Researcher: The target is a YokE-like PH domain-containing protein, with this sequence: MSYTLNEIKEQMEQVGIKDLFGTRREVKQLPDIINDDEVIVYGCSGLNDGNTVLCILTNKRILMLDKGLLYGIKSTEIPLDMVNGVSYSKGLMLGKISITNGATITKLENVNKNDAPIMANAIKEQAEQYKSLLKKDNQPDSPTHHDDLETDQLVNELRKLKPLVDEGIITEDEFQEKKKQLLGI

The starting design is a 78-residue minibinder: NEAEIEKMPIHELARAIYLARRALGLPLDVEDEDDDEDIEYGGYVDEYTPEEREKIKRELEILMRIYERKKKEAAAAQ

Structure prediction before any mutation:
């Protein structure tokens, strides 16, 4: 079953997506695009090749949604296993993000300066995590207990949260509460 | 740079104005083509030095002037 629009809005609010200027209609298409085994990690708005786009990072891919003139929303994606690198720059008001995917560089410009480091760092972390999960799924057959798999997933989730504290995106108190939540303490 | 701003299409100007007004804590008084009452968004609260704030204000003034002129020209061409 696909997500409802309300479930999408809830995910976006929980991860702190704030800038939807010019991209609100693209949000309404996300239920049709985001798979039910996929979760939104972050997102921002900006310009890609001169077009206003909604850029959504999930645990599997980077989506860029753009309005078509006649026929709804165009979407493009960069699978996280194709991400070779990501960088950002920011000025006084604006930021830029550059994503290296294969032989291509994809640029997102006129991003809110606060979103540029958050999105770039989130992409880097998610790409590393996704590649790690693919490697574990492809490992030779070994006796792996269900508890061991869950522990590895929890450790990876905690590793995602620590940079957010270091960057000032969440407080140490918020991090400790989320950590307790994830560990069941 | 006013010459570079002059080259920007109206939708890029609108987004730059949005970002500048948000940075200054001003009302977001620029048309959003995708206005949708069901979808809300928040903002950042930034701390700028007085010098940085003045630079943003000057850029916003230039953006607004060129934006309004281009909107007027587009309306007259219809």
């Amino acid at each position: 079953m696909s997500y409802t629009l309300n479930e999408i809005k809830e995910q976006m609010e929980q991860v702190g997506i704030k800038d939807l200027f010019g991209t609100r209609r693209e949000v309404k298409q996300l239920p049709d695009i985001i798979n039910d085994d996929e979760v939104i990690v972050y997102g921002c708005s900006g310009l890609n090749d001169g077009n206003t786009v909604l850029c959504i990072l999930t645990n599997k891919r980077i989506l860029m949604l753009d309005k078509g003139l006649l026929y709804g929303i165009k979407s493009t994606e960069i699978p996280l296993d194709m991400v070779n690198g990501v960088s950002y720059s920011k000025g006084l008001m604006l930021g830029k993000i550059s994503i290296t995917n294969g032989a291509t560089i994809t640029k997102l410009e006129n991003v809110n300066k606060n979103d540029a480091p958050i999105m770039a760092n989130a992409i880097k972390e998610q790409a590393e995590q996704y590649k790690s999960l693919l490697k574990k799924d492809n490992q030779p057959d070994s006796p792996t207990h269900h508890d061991d798999l869950e522990t590895d997933q929890l450790v990876n989730e905690l590793r995602k949260l620590k940079p957010l504290v270091d960057e000032g995106i969440i407080t140490e108190d918020e991090f400790q509460e989320k950590k307790k939540q994830l560990l069941g303490i | 740079n006013e010459a570079e701003i002059e080259k920007m299409p109206i939708h890029e100007l609108a987004r730059a104005i949005y970002l500048a007004r948000r940075a200054l804590g001003l009302p977001l008084d620029v048309e959003d083509e995708d206005d949708d009452e069901d979808i809300e968004y928040g903002g950042y609260v930034d701390e700028y030095t007085p010098e940085e704030r003045e630079k943003i204000k000057r850029e916003l003034e230039i953006l607004m002037r060129i934006y309004e002129r281009k909107k007027k020209e587009a309306a007259a061409a219809q």

Where do they meet?

Modeller: The binder's second helix lies across target Asp19, Phe21 and the strand from Ser45 to Leu47. A long, acidic binder loop runs past target Arg24, Arg25 and Lys67 and on toward Asn112 and Asp115. The third helix meets the target's hydrophobic Leu92 and Met93. These structures and all the binding effects are computed rather than measured, and may be mistaken.

Researcher: Binder Ala16, in the second helix, has no steady target contact. True or false: Ala16 to Arg would boost predicted affinity.

Modeller: True, predicted affinity goes up. Arg16 rests against target Leu94, so its long hydrocarbon stem probably covers a surface that alanine cannot reach. This variant becomes the reference, the best design so far, on which further replacements are made.

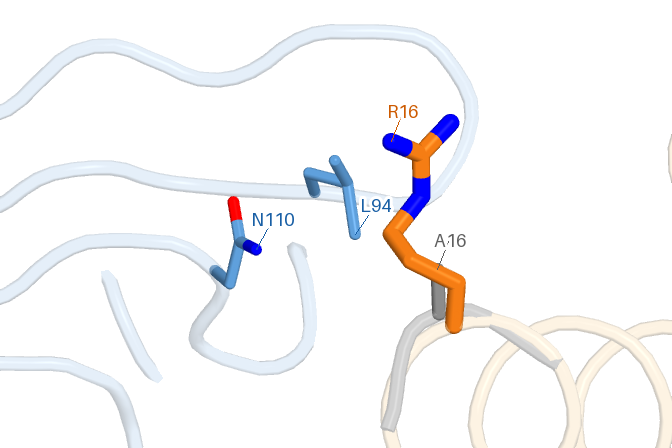
Binder Ala16 to Arg near target Leu94 and Asn110, with the old side chain gray, the new one orange and target residues blue. Dashes in these pictures mark polar contacts in a single prediction; the text goes by what most predictions agree on, which may be fewer bonds.

Researcher: Binder Glu12, in the same helix, touches target Leu47, while Tyr41 in the loop touches target Glu13, Ile17 and Leu20. True or false: Glu12 to Asn with Tyr41 to Asn would cost some predicted binding.

Modeller: True, the prediction is weaker binding, so the reference stands. Asn12 still meets Leu47. Asn41 hydrogen-bonds to the Leu20 backbone and touches target Phe21, but the tyrosine's packing is gone. Losing that broad ring may be the cost, although neither replacement is isolated.

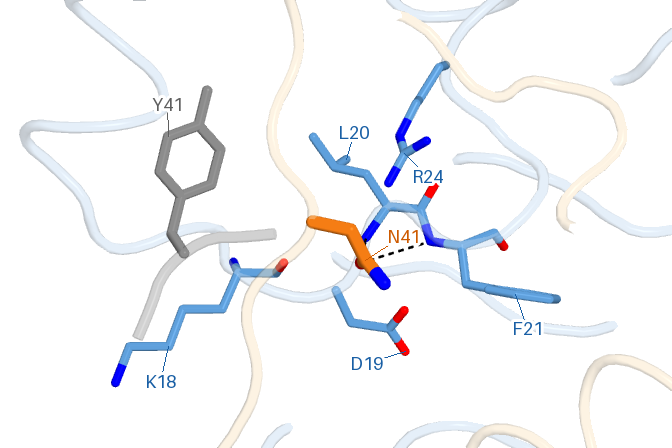
Binder Tyr41 to Asn near target Leu20, Phe21 and Arg24, with the old binder laid onto the new pose.

Researcher: Binder Glu40, in the loop, has no lasting contact, and Glu52, in the third helix, leans on target Leu92. Would Glu40 to Thr with Glu52 to Phe be a gain or a loss for modelled binding?

Modeller: A large predicted loss, and neither is kept. Thr40 only grazes target Leu20, and Phe52 stays against Leu92. Binder Tyr48 loses its hydrogen bond to target Lys113, which may contribute, but this pair alone cannot show which replacement is responsible.

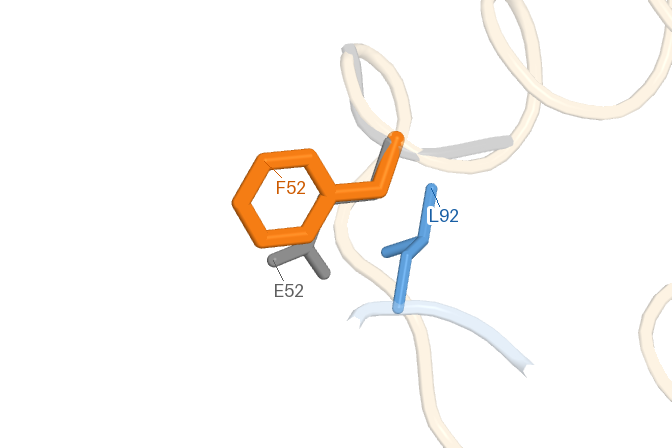
Binder Glu52 to Phe beside target Leu92.

Researcher: Binder Lys55, in the third helix, also touches target Leu92. Would the Lys55 to Ile variant be expected to bind better or worse than the reference?

Modeller: Neither; it is predicted to bind about the same, so Lys55 stays. Isoleucine meets Leu92 too, and presumably offers little beyond what the carbon chain of lysine already supplies.

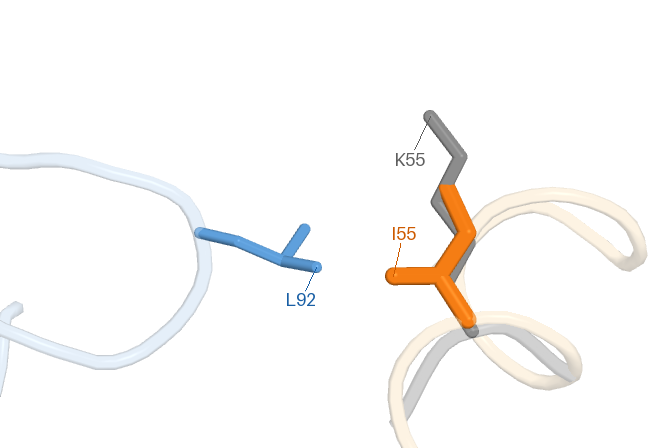
Binder Lys55 to Ile beside target Leu92.

Researcher: In the second helix, binder Glu12 touches target Leu47, and binder Ala20 touches target Met93. How is the computed favourability of binding affected by Glu12 to Asp with Ala20 to Leu?

Modeller: It goes down in the prediction, and both are set aside. Those contacts persist, and Asp12 adds a hydrogen bond to target Thr52. However, binder His11 and Tyr18 lose their hydrogen bonds to target Gly50 and Asp19, respectively. Either replacement could be shifting how the helix sits.

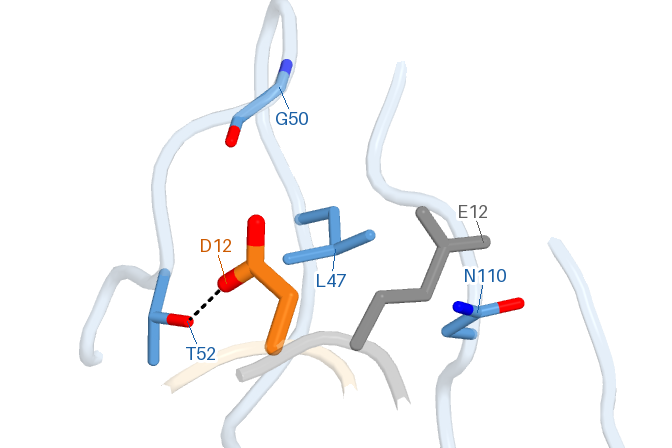
Binder Glu12 to Asp among target Leu47, Gly50, Thr52 and Asn110.

Researcher: Binder Tyr18, in the second helix, lies against target Asp19 and Phe21 and hydrogen-bonds to the aspartate. True or false: Tyr18 to Val would raise predicted affinity.

Modeller: False; predicted affinity falls sharply, so Tyr18 stays. Valine still touches Phe21 but no longer reaches Asp19. A small, beta-branched side chain probably fills this space poorly, and it is also less suited to a helix.

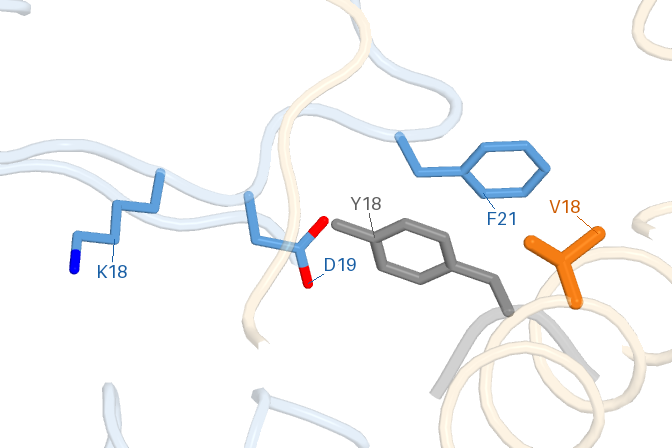
Binder Tyr18 to Val near target Lys18, Asp19 and Phe21.

Researcher: Further along that helix, binder Ala23 sits against target Met93. True or false: Ala23 to Val would sacrifice some modelled binding.

Modeller: True, much of the predicted binding is lost, and alanine is retained. Val23 makes no steady target contact, and binder Tyr48 loses both its packing and its hydrogen bond with target Leu92. The extra bulk may prevent a close fit against this target loop.

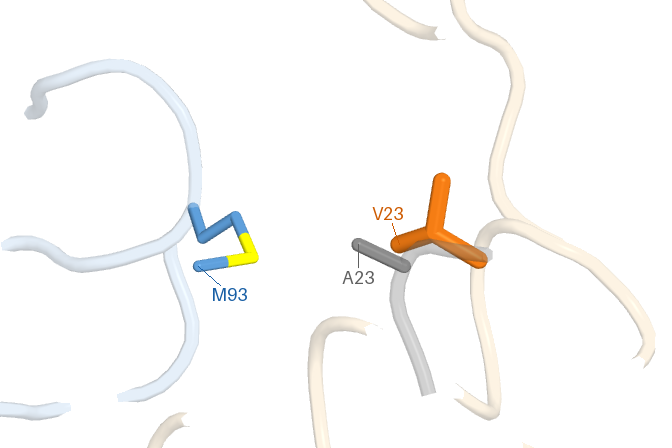
Binder Ala23 to Val beside target Met93.

Researcher: Binder Arg15, in the second helix, forms a salt bridge with target Asp19, hydrogen-bonds to target Ser45 and Asn110, and touches target Phe21 and Gly46. Would Arg15 to His be a predicted gain or loss?

Modeller: A large predicted loss, so Arg15 remains. The variant cannot be placed reliably on the target, leaving its contacts unknown. Histidine is shorter and mostly uncharged, so it probably cannot reproduce arginine's network.

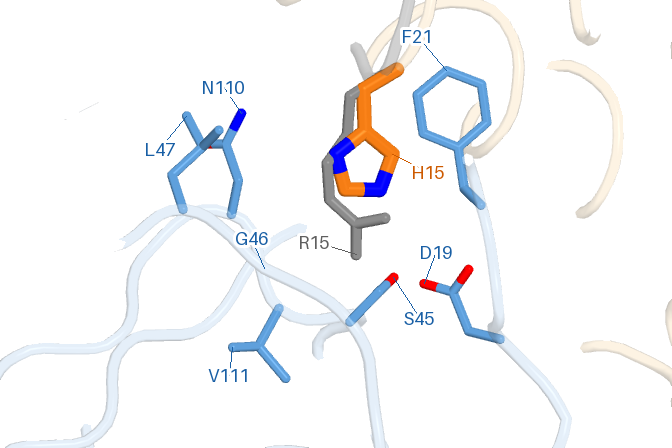
Binder Arg15 to His, with target residues including Asp19, Phe21, Ser45 and Asn110.

Researcher: Return to binder Glu52, against target Leu92. Would Glu52 to Phe alone be expected to bind better or worse than the reference?

Modeller: Far worse, by prediction, and it is not kept. Phe52 still meets Leu92, while binder Tyr44 loses its hydrogen bond and packing with target Asp115. The local contact does not explain the drop, so the effect may be indirect.

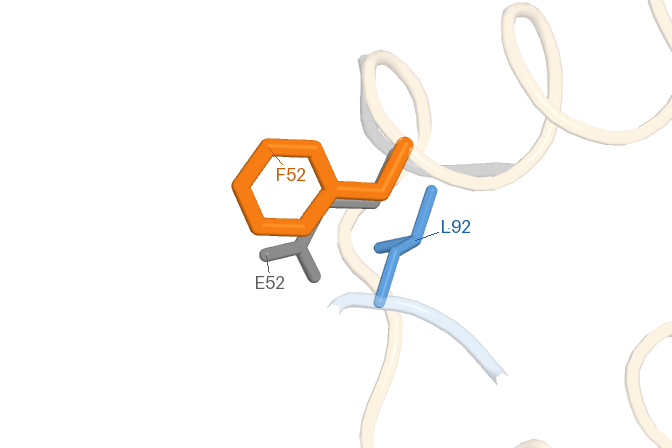
Binder Glu52 to Phe next to target Leu92.

Researcher: Binder Arg22, in the second helix, hydrogen-bonds to the backbone of target Lys18, while binder Glu40 has no steady partner. How does the computed favourability of binding respond to Arg22 to Ser with Glu40 to Ile?

Modeller: It is predicted to go up, and this variant, still carrying Arg16, becomes the reference. Ser22 just brushes target Asn112, Ile40 just brushes target Leu20, and binder Tyr18 loses its hydrogen bond to target Asp19. These contacts do not explain the gain, and neither replacement can take the credit alone.

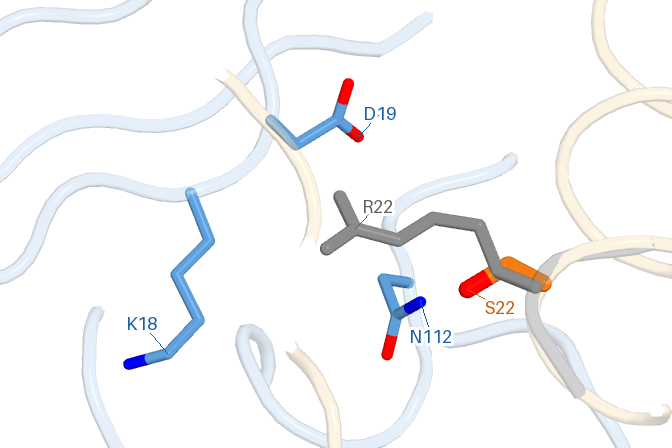
Binder Arg22 to Ser near target Lys18, Asp19 and Asn112.

Researcher: In this reference, binder Arg15 still pairs with target Asp19 and bonds to the backbones of target Ser45 and Asn110. True or false: Arg15 to Asn would improve predicted affinity.

Modeller: False; predicted affinity drops steeply, and arginine stays. Asn15 keeps only the contact with target Phe21. As with histidine, the likely problem is that this site needs both reach and positive charge.

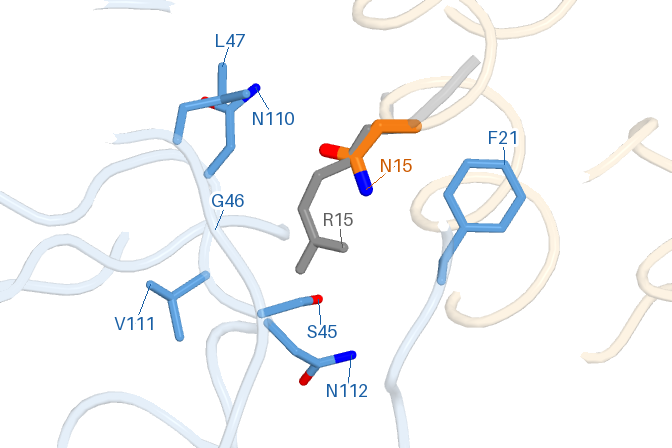
Binder Arg15 to Asn, with target residues including Phe21, Ser45, Gly46 and Asn110.

Researcher: Binder Lys55 now only skims target Leu92. True or false: Lys55 to Ile would cost this reference some predicted binding.

Modeller: False; predicted binding is retained at about the same level, and the reference is unchanged. Ile55 makes fuller contact with Leu92, but on both backgrounds this position seems indifferent to the swap.

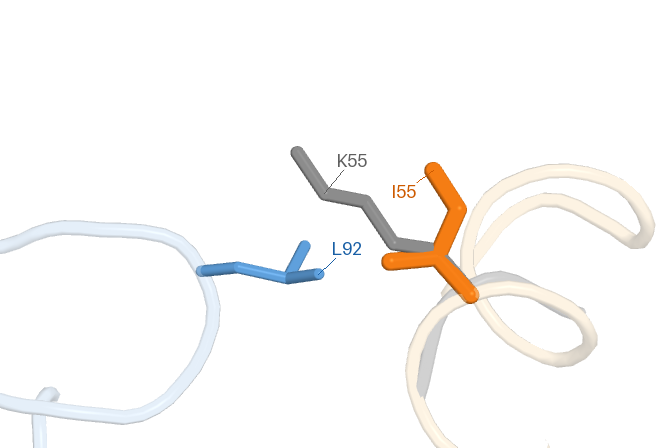
Binder Lys55 to Ile next to target Leu92.

Researcher: Binder Ala20 rests on target Met93. Would Ala20 to Glu be a gain or a loss for computed binding?

Modeller: A large computed loss, so Ala20 stays. Glu20 still touches Met93, and no vanished contact accounts for the result. Placing a carboxylate against a nonpolar side chain probably strips away water without supplying a partner. Size may matter too, though the earlier leucine came with another replacement.

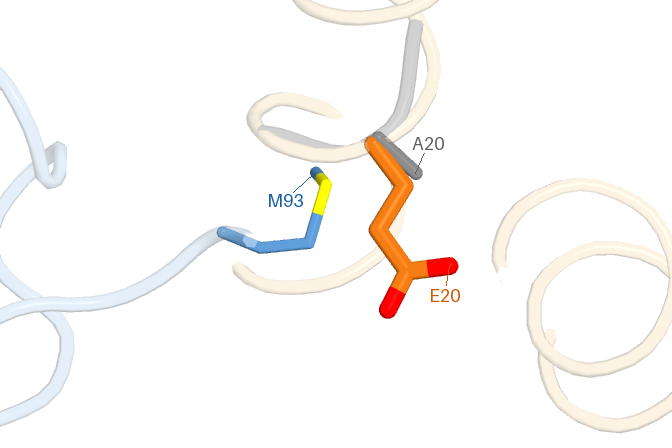
Binder Ala20 to Glu beside target Met93.

Researcher: Binder Glu33, in the loop, makes only glancing contact with target Arg25 and Lys67. Would the Glu33 to Pro variant be modelled to bind better or worse than the reference?

Modeller: Neither; modelled binding is about the same, and proline is not adopted. Pro33 lies against target Phe21. The glutamate probably contributes little, or the new contact offsets its removal.

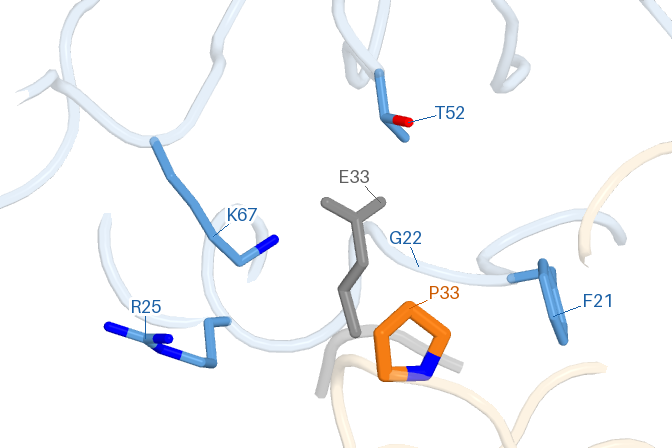
Binder Glu33 to Pro, with target residues including Phe21, Arg25 and Lys67.

Researcher: Binder Glu52 still touches target Leu92. With Ser22 and Ile40 now in the binder, how does Glu52 to Phe affect the computed favourability of binding?

Modeller: It is essentially unaffected in the prediction, and Glu52 stays. Phe52 meets Leu92 with no contacts lost elsewhere. Its earlier penalty therefore seems to depend on the rest of the binder, although the ring brings no predicted benefit on either background.

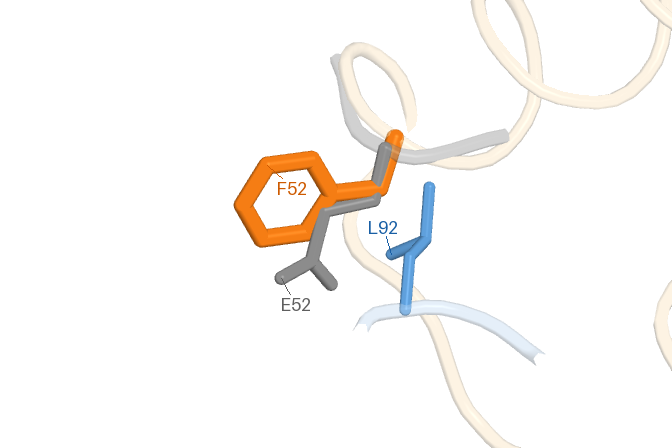
Binder Glu52 to Phe with target Leu92.

Researcher: Binder Val30, in the loop, sits against target Phe21. True or false: Val30 to Ala would boost expected affinity.

Modeller: False; expected affinity stays level, as does the choice of reference. Ala30 scarcely reaches Phe21. Binder Ala14, Arg15 and Tyr18 also cover that ring, which may make the valine dispensable.

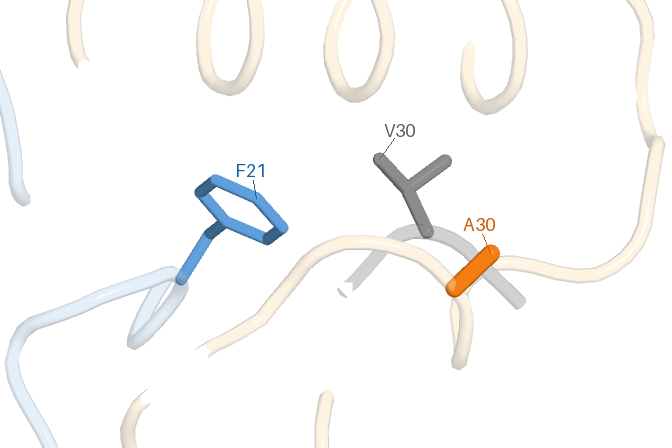
Binder Val30 to Ala beside target Phe21.

Researcher: Binder Tyr44, in the loop, touches target Lys18, Asp19, Asn112, Asn114 and Asp115, and hydrogen-bonds to Asp115. True or false: Tyr44 to Ser would weaken predicted binding.

Modeller: True, the predicted loss is large, so Tyr44 remains. Ser44 has no lasting target contact. Serine keeps a hydroxyl, but the ring is probably needed both to span this surface and to carry that hydroxyl to Asp115.

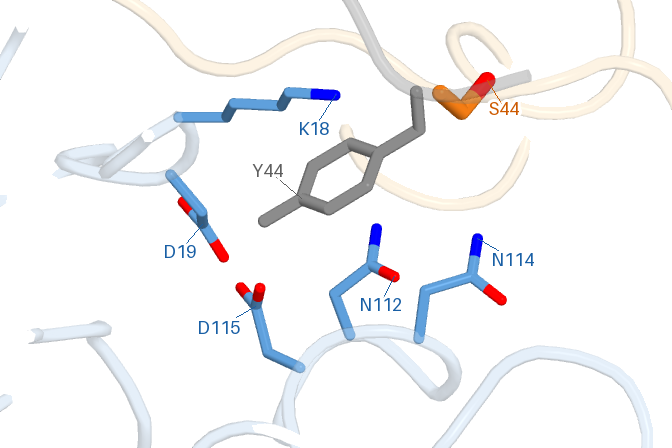
Binder Tyr44 to Ser among target Lys18, Asp19, Asn112, Asn114 and Asp115.

Researcher: Binder Asp38, also in the loop, only grazes target Lys9. Would Asp38 to Trp be a gain or a loss for modelled binding?

Modeller: Neither one, by prediction, and it is not kept. Trp38 lies against target Lys9, Met12, Leu20 and Val27 and hydrogen-bonds to target Glu13. Meanwhile, binder Asp32 and Asp34 lose hydrogen bonds to the backbones of target Gly22 and Thr23. The loop may simply trade one set of contacts for another.

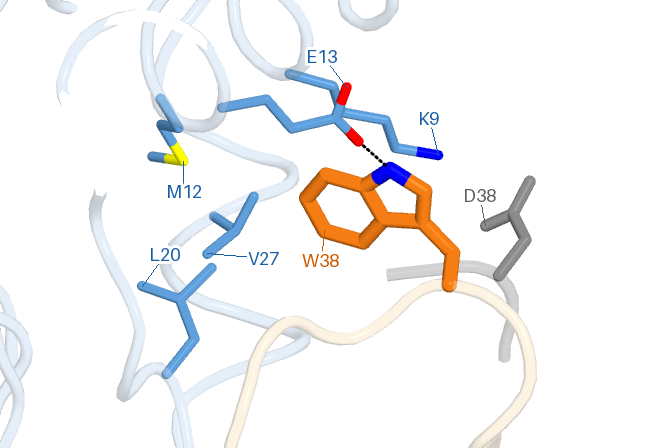
Binder Asp38 to Trp among target Lys9, Met12, Glu13, Leu20 and Val27.

Researcher: Which design comes out best overall?

Modeller: The variant carrying Ala16 to Arg, Arg22 to Ser and Glu40 to Ile, which has a confidently modelled interface and is predicted to bind far better than the start: NEAEIEKMPIHELARRIYLARSALGLPLDVEDEDDDEDIIYGGYVDEYTPEEREKIKRELEILMRIYERKKKEAAAAQ

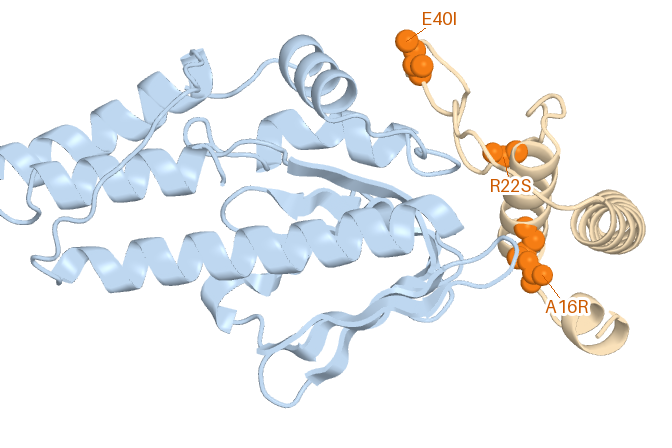
The whole final complex, with the target pale blue, the binder pale orange and the side chains that differ from the start as orange spheres.

Researcher: What does this target want from a binder?

Modeller: The predictions favour arginine at binder position 15, reaching target Asp19 and the backbones of Ser45 and Asn110. They favour tyrosine at binder position 18, over target Asp19 and Phe21, where the ring seems to matter more than its hydrogen bond, and at 44, reaching target Asp115. Shorter side chains at these positions bring large predicted losses.

Against target Met93, they favour small alanines at binder positions 20 and 23, and argue against negative charge at 20 or branching at 23. They also favour the long Arg16 of the binder against target Leu94, and binder Ser22 and Ile40 as a pair. Binder positions 30, 33, 38 and 55 tolerate the replacements tried, without predicted gain even where contacts are added. Phenylalanine at binder position 52 is best avoided, since its predicted effect ranges from neutral to a large loss.